# Shaping a minibinder for a ricin B lectin domain protein

The target was a ricin B lectin domain-containing protein from mayflies of the family Baetidae, and the sequence used may cover just one domain. Its binding site, built mostly of loops and strands, combined aromatic side chains with an acidic patch.

Target: MKSLLVVAVALIVNSAAASSRSQPQTGESCEIRNAEFNTDYLYMSAGWVSQNPILWPVRPQLASRRKQYGKWRVEQRELSGKTHYKLWNHGADAYLVAKGDSVESRKTSGGSNSEILWKVERQGESEGVTLQQNRKFLLAKEDKSGEERELKMNSRSNKAAKWIITC

Starting minibinder, 83 residues: SSRSNRRPPPPGLRRRLIALLRQAMREAVVQNDPDTHHAARQLVKILRAGEAFTDRQIDGMRRALAEGDNDPAFVAFKREVLA

Structure prediction before any mutation:
């Protein structure tokens, strides 16, 4: 009687703890998708006008010969006891960085850690992660220009600041 | 030219160039081409700001045409700028 109840409570507690404590996603070739705009993928433009990180609404990029510009190496690093990611784009050979309120690319790995390392926080089961630098979140802008969506750094976190990483 | 002091396109040409770039963006969506889409969008921003194209941008247009750019509206845009 009491032992069955204790086992049931322990199983419930263990299951809830296990399901609420998820590992950050890392890998050599990941896709990074926005949680609010859930068909939008992080892409590094390869244009001759400018090379900028954008969101592009293409699930599998089977027709694009530049699909590696939507593929990211997600590397975990610890800084001051907090989990951080480096986000390196395979196509552009460049890191995702933040410069004030803007989101940019940087080809050198020798730059400041404060620009390359993104503080990671899990947002609950199936809700992805937030990515932070200097108390600002990587955010998908609400408005589109044509089919692409811009990125910015924002002091507030909402669903558009949550990212689903699939490796 | 060795000078980088280009003039902004006049308002009539600017409107026409923006129309071509918007069409290039639509064509890029059909072709699943984020790079053409982003390039065209950035050029619209430059035109709306009343800015002249830089020498680097002009050289980029020449290079893209020489390499066989196939997007019809983007080709038309580049040819009109370079004319």
């Amino acid at each position: 009687m009491k032992s069955l109840l204790v086992v049931a409570v322990a199983l419930i507690v263990n299951s809830a703890a296990a399901s609420s404590r998820s590992q950050p996603q890392t890998g050599e070739s990941c896709e990074i998708r926005n949680a609010e705009f859930n068909t939008d993928y992080l892409y590094m433009s390869a244009g001759w006008v400018s090379q900028n990180p954008i969101l592009w609404p293409v699930r599998p990029q089977l027709a694009s010969r530049r699909k590696q510009y939507g593929k990211w190496r997600v590397e975990q690093r610890e800084l001051s006891g907090k989990t951080h990611y480096k986000l390196w784009n395979h196509g552009a050979d460049a890191y995702l960085v933040a410069k004030g309120d803007s989101v940019e690319s940087r080809k050198t790995s020798g730059g400041s850690n404060s620009e390359i390392l993104w503080k990671v926080e899990r947002q609950g089961e199936s809700e992805g992660v937030t990515l932070q630098q200097n108390r600002k979140f990587l955010l998908a802008k609400e408005d589109k220009s044509g089919e692409e969506r811009e990125l910015k750094m924002n002091s507030r976190s909402n669903k558009a600041a949550k990212w689903i990483i699939t490796c | 030219s060795s000078r980088s002091n280009r003039r902004p396109p006049p308002p009539g040409l600017r409107r026409r160039l923006i129309a071509l770039l918007r069409q290039a963006m639509r064509e890029a969506v059909v072709q699943n081409d984020p790079d053409t889409h982003h390039a065209a969008r950035q050029l619209v921003k430059i035109l709306r700001a009343g800015e002249a194209f830089t020498d680097r941008q002009i050289d980029g247009m020449r290079r893209a045409l020489a390499e066989g750019d196939n997007d019809p509206a983007f080709v038309a845009f580049k040819r009109e700028v370079l004319a």

The binder's second helix lay between target Tyr43, Trp56 and Arg66 at one end and target Trp48 and Val49 at the other, flanked by the acidic loop carrying target Glu147, Glu148 and Glu150. All structures and outcomes here were computed, and none was confirmed by experiment. Each mutant was made from, and compared with, the working design, meaning the best so far.

## The second helix and its neighbors

In Val29Ala/Asp35Gln/Met61Tyr, the original valine touched target Glu147 and the methionine target Trp48, while the aspartate hydrogen-bonded to target Tyr43 and Ala46 and formed a salt bridge with Arg66. Predicted binding was reduced. Binder Ala29 kept its contact, but Tyr61 left the tryptophan, and Gln35 hydrogen-bonded to target Met44 and Arg66 instead. Losing the aspartate's charge may have contributed.

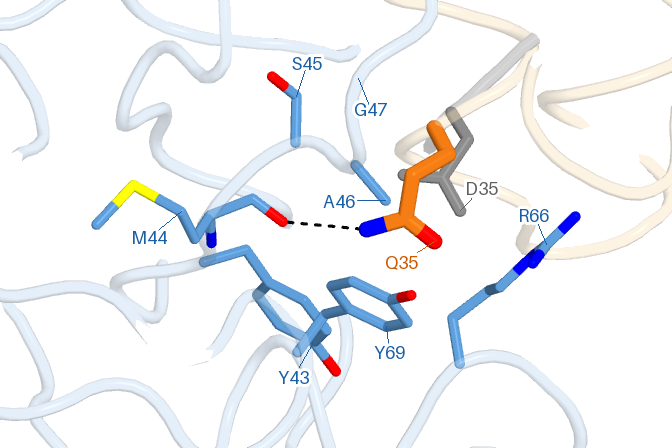
Asp35Gln, with the old side chain gray, the new one orange, and target residues including Tyr43, Met44 and Arg66 blue. Dashes in these pictures mark polar contacts in a single prediction; the description keeps to bonds found in a majority of the models.

Ala19Arg/Asn32Asp/His38Arg changed an alanine with no steady contact, an asparagine bonded to target Trp56, and a histidine bonded to target Asn52 and Glu148. The predicted loss was large, and no reliable complex emerged. Arginine may be too long for the histidine's niche beside target Ser45 and Ile54.

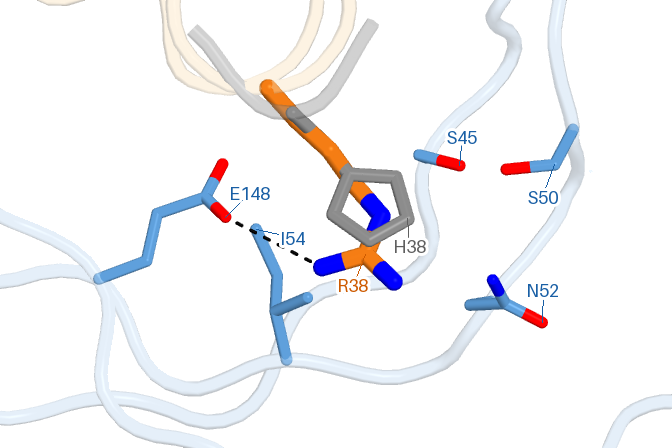
His38Arg beside target Asn52, Ile54 and Glu148.

Next came Ala39Ile/Leu43Phe/Gly60Val. The alanine and leucine rested on target Val49, and the glycine grazed target Trp48. This mutant scored far below the working design and could not be placed with confidence. All three replacements added bulk, suggesting crowding.

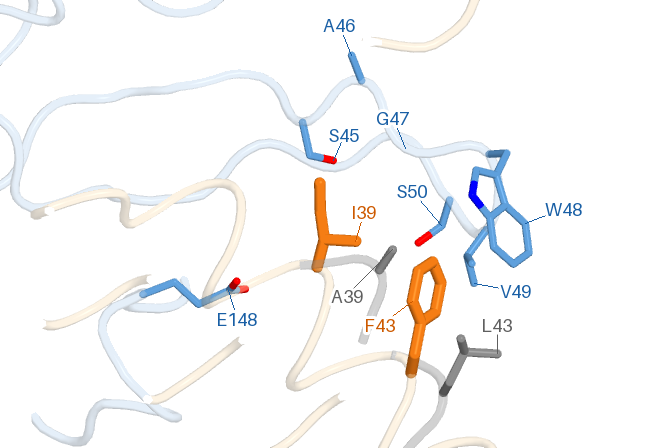
Leu43Phe and Ala39Ile, overlaid on the earlier pose, near target Trp48 and Val49.

Asn32Tyr/Arg41Tyr/Leu43Met replaced the binder's partners for target Trp56 and Val49, along with an arginine that bridged target Glu148 and Glu150. The modelled interface deteriorated sharply. Binder Tyr32 gained hydrogen bonds to the target backbone and Met43 kept its contact, but Tyr41 could form no salt bridges. Charge pairing probably mattered more than the added contacts.

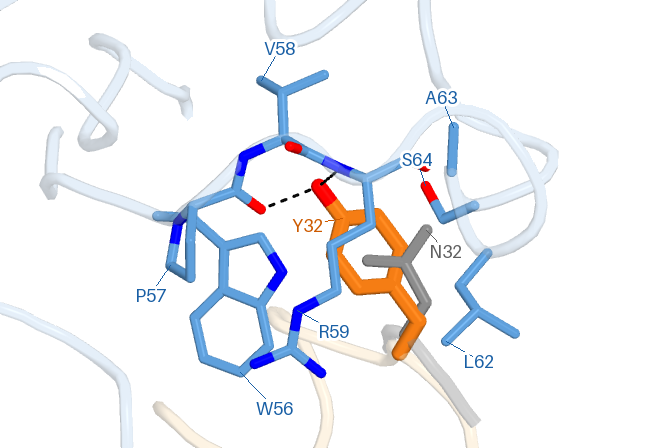
Asn32Tyr beside target Trp56, Val58 and Arg59.

## Facing the acidic loop and target Trp56

His37Phe/Arg41Lys/Gln57Glu altered that same arginine, a glutamine that brushed target Trp48, and a histidine that lay against target Trp56 and hydrogen-bonded to the acidic loop. Predicted binding was greatly reduced. Binder Phe37 still met Trp56, while Lys41 kept the salt bridges but lost the arginine's packing and its hydrogen bond to target Ser145. Charge alone may not substitute for arginine's broad, flat end, though no replacement was tested separately.

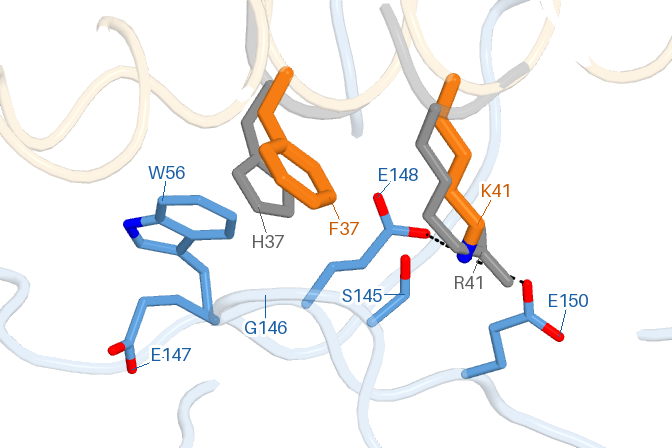
His37Phe and Arg41Lys with target Trp56, Glu148 and Glu150.

His37Tyr/Arg41Lys/Gln42Glu revisited both loop-facing residues and changed a glutamine that skimmed target Val49, Ser50 and Asn52. It was a much poorer predicted binder, with no dependable pose. Lysine was again a suspect, as were tyrosine's hydroxyl and the extra negative charge near an acidic surface.

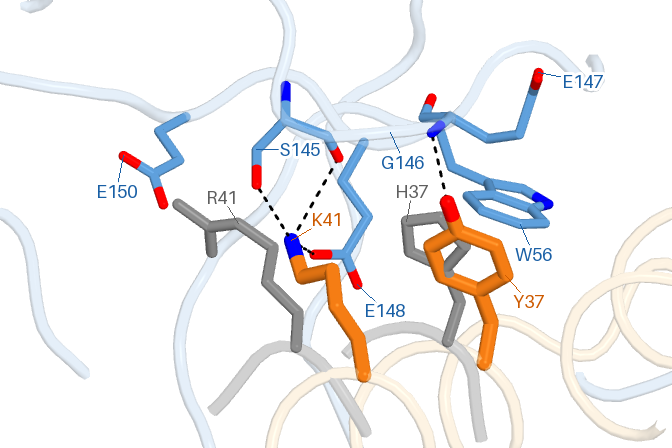
His37Tyr and Arg41Lys with target Trp56, Ser145 and Glu148.

In Arg7Lys/Asn32Ser/Gln42Met, the arginine had no steady partner, the asparagine touched target Trp56 and Val58, and the glutamine sat at the rim. Predicted binding improved, and this became the working design. Binder Ser32 preserved the hydrogen bond to Trp56 with a smaller side chain, while Lys7 and Met42 added no contacts. Elsewhere, binder Leu43 and Lys78 settled against target Trp48, so a subtle adjustment of fit may explain the gain.

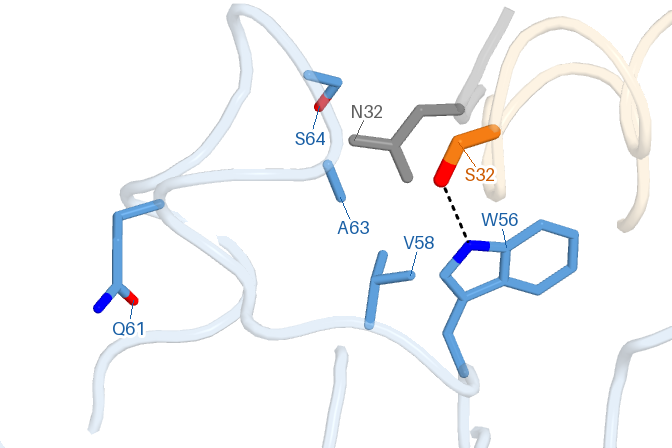
Asn32Ser beside target Trp56 and Val58.

Met25Asn/His38Phe exchanged a methionine that only just reached target Ser145 and the histidine bonded to target Asn52 and Glu148. A large predicted loss followed, leaving the pose uncertain. Phenylalanine supplies a ring without hydrogen-bonding nitrogens, which this polar niche likely needed.

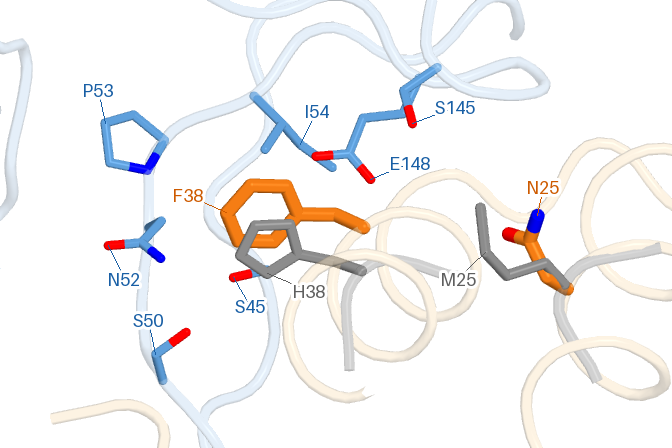
His38Phe and Met25Asn, overlaid on the earlier pose, with target Asn52, Ser145 and Glu148.

## The loop leading into the second helix

Val29Ile/Asp33Leu enlarged the valine beside target Glu147 and replaced an aspartate in faint contact with target Trp56. It scored far below the working design. No trustworthy complex was available to explain why, although aspartates just before a helix often stabilize its first turn, which leucine cannot do.

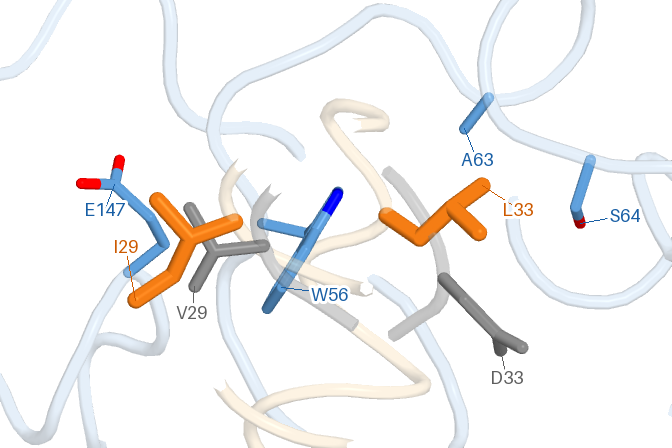
Asp33Leu and Val29Ile, overlaid on the earlier pose, near target Trp56 and Glu147.

Asp35Glu/Met61Leu lengthened the acid held by target Tyr43, Ala46 and Arg66, and swapped the methionine on target Trp48. The modelled interface deteriorated badly. Binder Leu61 still touched the tryptophan, but Glu35 lost the hydrogen bonds and salt bridge, and the binder shifted, breaking hydrogen bonds elsewhere. The aspartate's reach seemed to matter as well as its charge.

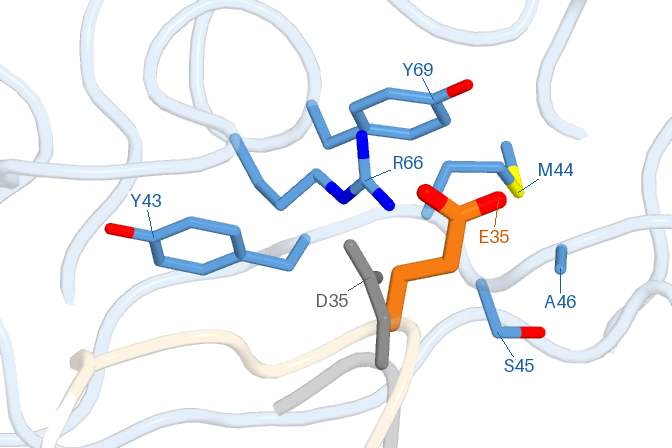
Asp35Glu among target Tyr43, Ala46 and Arg66.

Ser32Phe/Asp35Tyr/Ala39Met changed that aspartate again, with the serine bonded to target Trp56 and the alanine on target Val49. Predicted binding fell steeply, and the binder found no convincing position. Larger side chains probably crowded the surface while removing polar anchors.

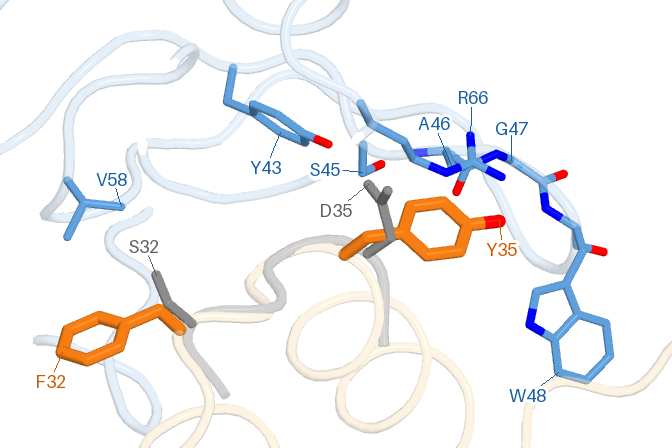
Asp35Tyr and Ser32Phe, overlaid on the earlier pose, with target Tyr43, Val58 and Arg66.

## Across the binding face

His37Arg/His38Lys/Leu43Ile replaced both histidines bonded to target Glu148 and the leucine against target Trp48 and Val49. The result was a far poorer predicted binder whose placement was unresolved. Positive charge might seem suited to a glutamate, but long, flexible chains may not reproduce the fit of compact rings.

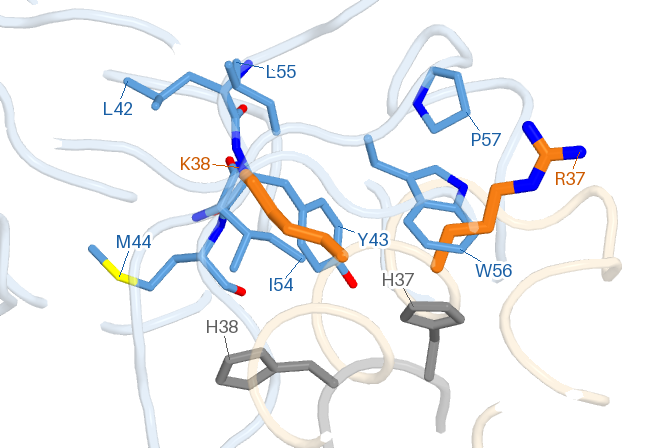
His38Lys and His37Arg, overlaid on the earlier pose, near target Tyr43, Ile54 and Trp56.

Ser32Val/Asp35Leu put hydrophobic groups where the serine bonded to target Trp56 and the aspartate paired with target Arg66. The predicted loss was severe, with no reliable pose. Neither new side chain can hydrogen-bond, a plausible cause.

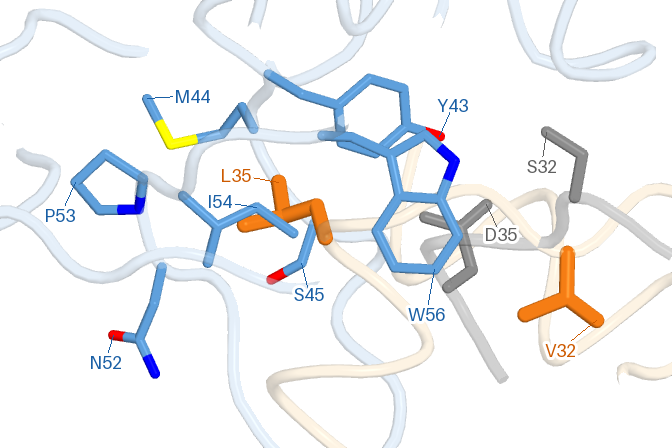
Asp35Leu and Ser32Val, overlaid on the earlier pose, near target Tyr43, Ser45 and Trp56.

Ser32Leu/His37Ile changed two neighbors of target Trp56, of which the histidine also bonded to target Ser145 and Glu148. The mutant scored far lower and lacked a credible binding arrangement. Losing the serine's hydroxyl, or trading a flat ring for a branched chain, could have been responsible.

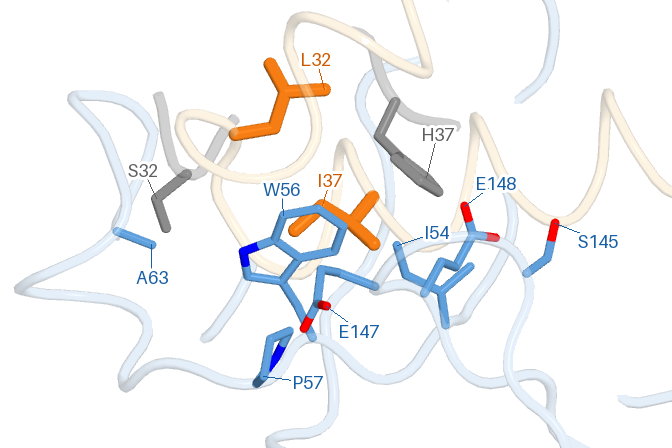
His37Ile and Ser32Leu, overlaid on the earlier pose, with target Trp56, Ser145 and Glu148.

His37Phe/Lys78Met replaced the same histidine and the lysine resting on target Trp48. The modelled interface improved, and both replacements were carried forward. Binder Phe37 lay against target Trp56, Ser145, Gly146 and Glu148, while Met78 scarcely reached Trp48. Ring packing apparently made the histidine's hydrogen bonds dispensable, though either replacement could have produced the gain. The earlier Phe37 mutant may therefore have suffered from its accompanying replacements or its different background.

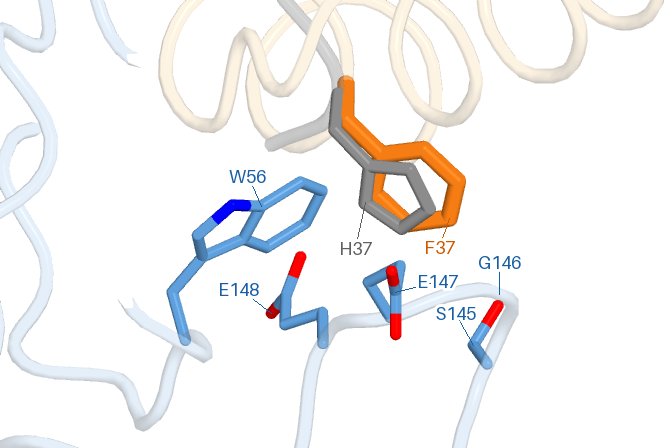
His37Phe with target Trp56, Ser145, Gly146 and Glu148.

In Pro34Arg/Ala39Phe/Phe74Leu, the proline had nestled among target Tyr43, Trp56, Leu62 and Arg66, the alanine against target Val49, and the phenylalanine against target Trp48. Predicted binding was strongly reduced, and no pose was well supported. Bulky groups at binder positions 34 and 39 may have prevented close approach.

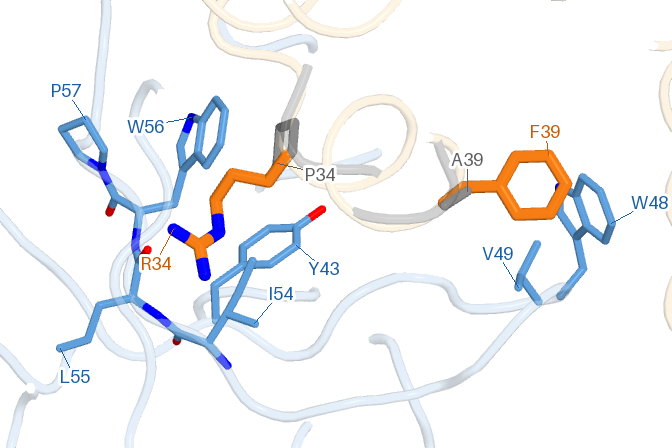
Pro34Arg and Ala39Phe, overlaid on the earlier pose, near target Tyr43, Val49 and Trp56.

## The whole interface

The best design carried Arg7Lys/Asn32Ser/His37Phe/Gln42Met/Lys78Met and was a far better predicted binder than the start.

Final sequence: SSRSNRKPPPPGLRRRLIALLRQAMREAVVQSDPDTFHAARMLVKILRAGEAFTDRQIDGMRRALAEGDNDPAFVAFMREVLA

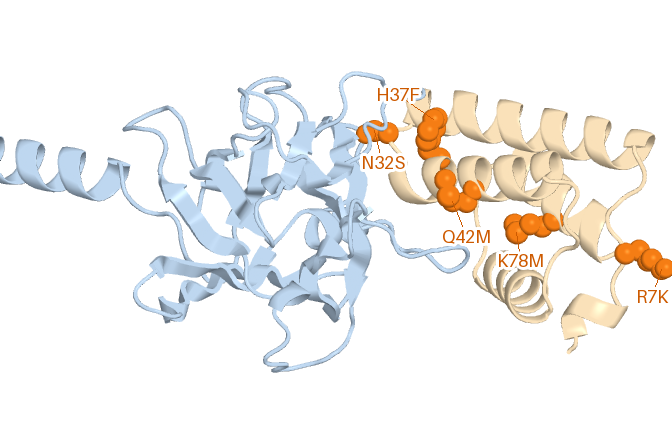
The final complex, with the target pale blue, the binder pale orange, and side chains that differ from the start as orange spheres.

The predictions favor a binder anchored by its second helix: Pro34 against target Tyr43 and Trp56, a short acid at 35 for target Tyr43 and Arg66, His38 for target Asn52 and Glu148, and Arg41 for target Glu148 and Glu150. Around target Trp56, they favor a small hydrogen-bonding residue at binder position 32 and a flat ring, phenylalanine in the best design, at 37. Binder Ala39, Leu43, Met61 and Phe74 supply hydrophobic cover for target Trp48 and Val49.

Because replacements always came in groups, each preference is an inference. Still, the predictions argue against bulk at binder position 39, hydrophobic groups at 32, and replacing Asp35, His38 or Arg41, even with a residue of similar charge or shape.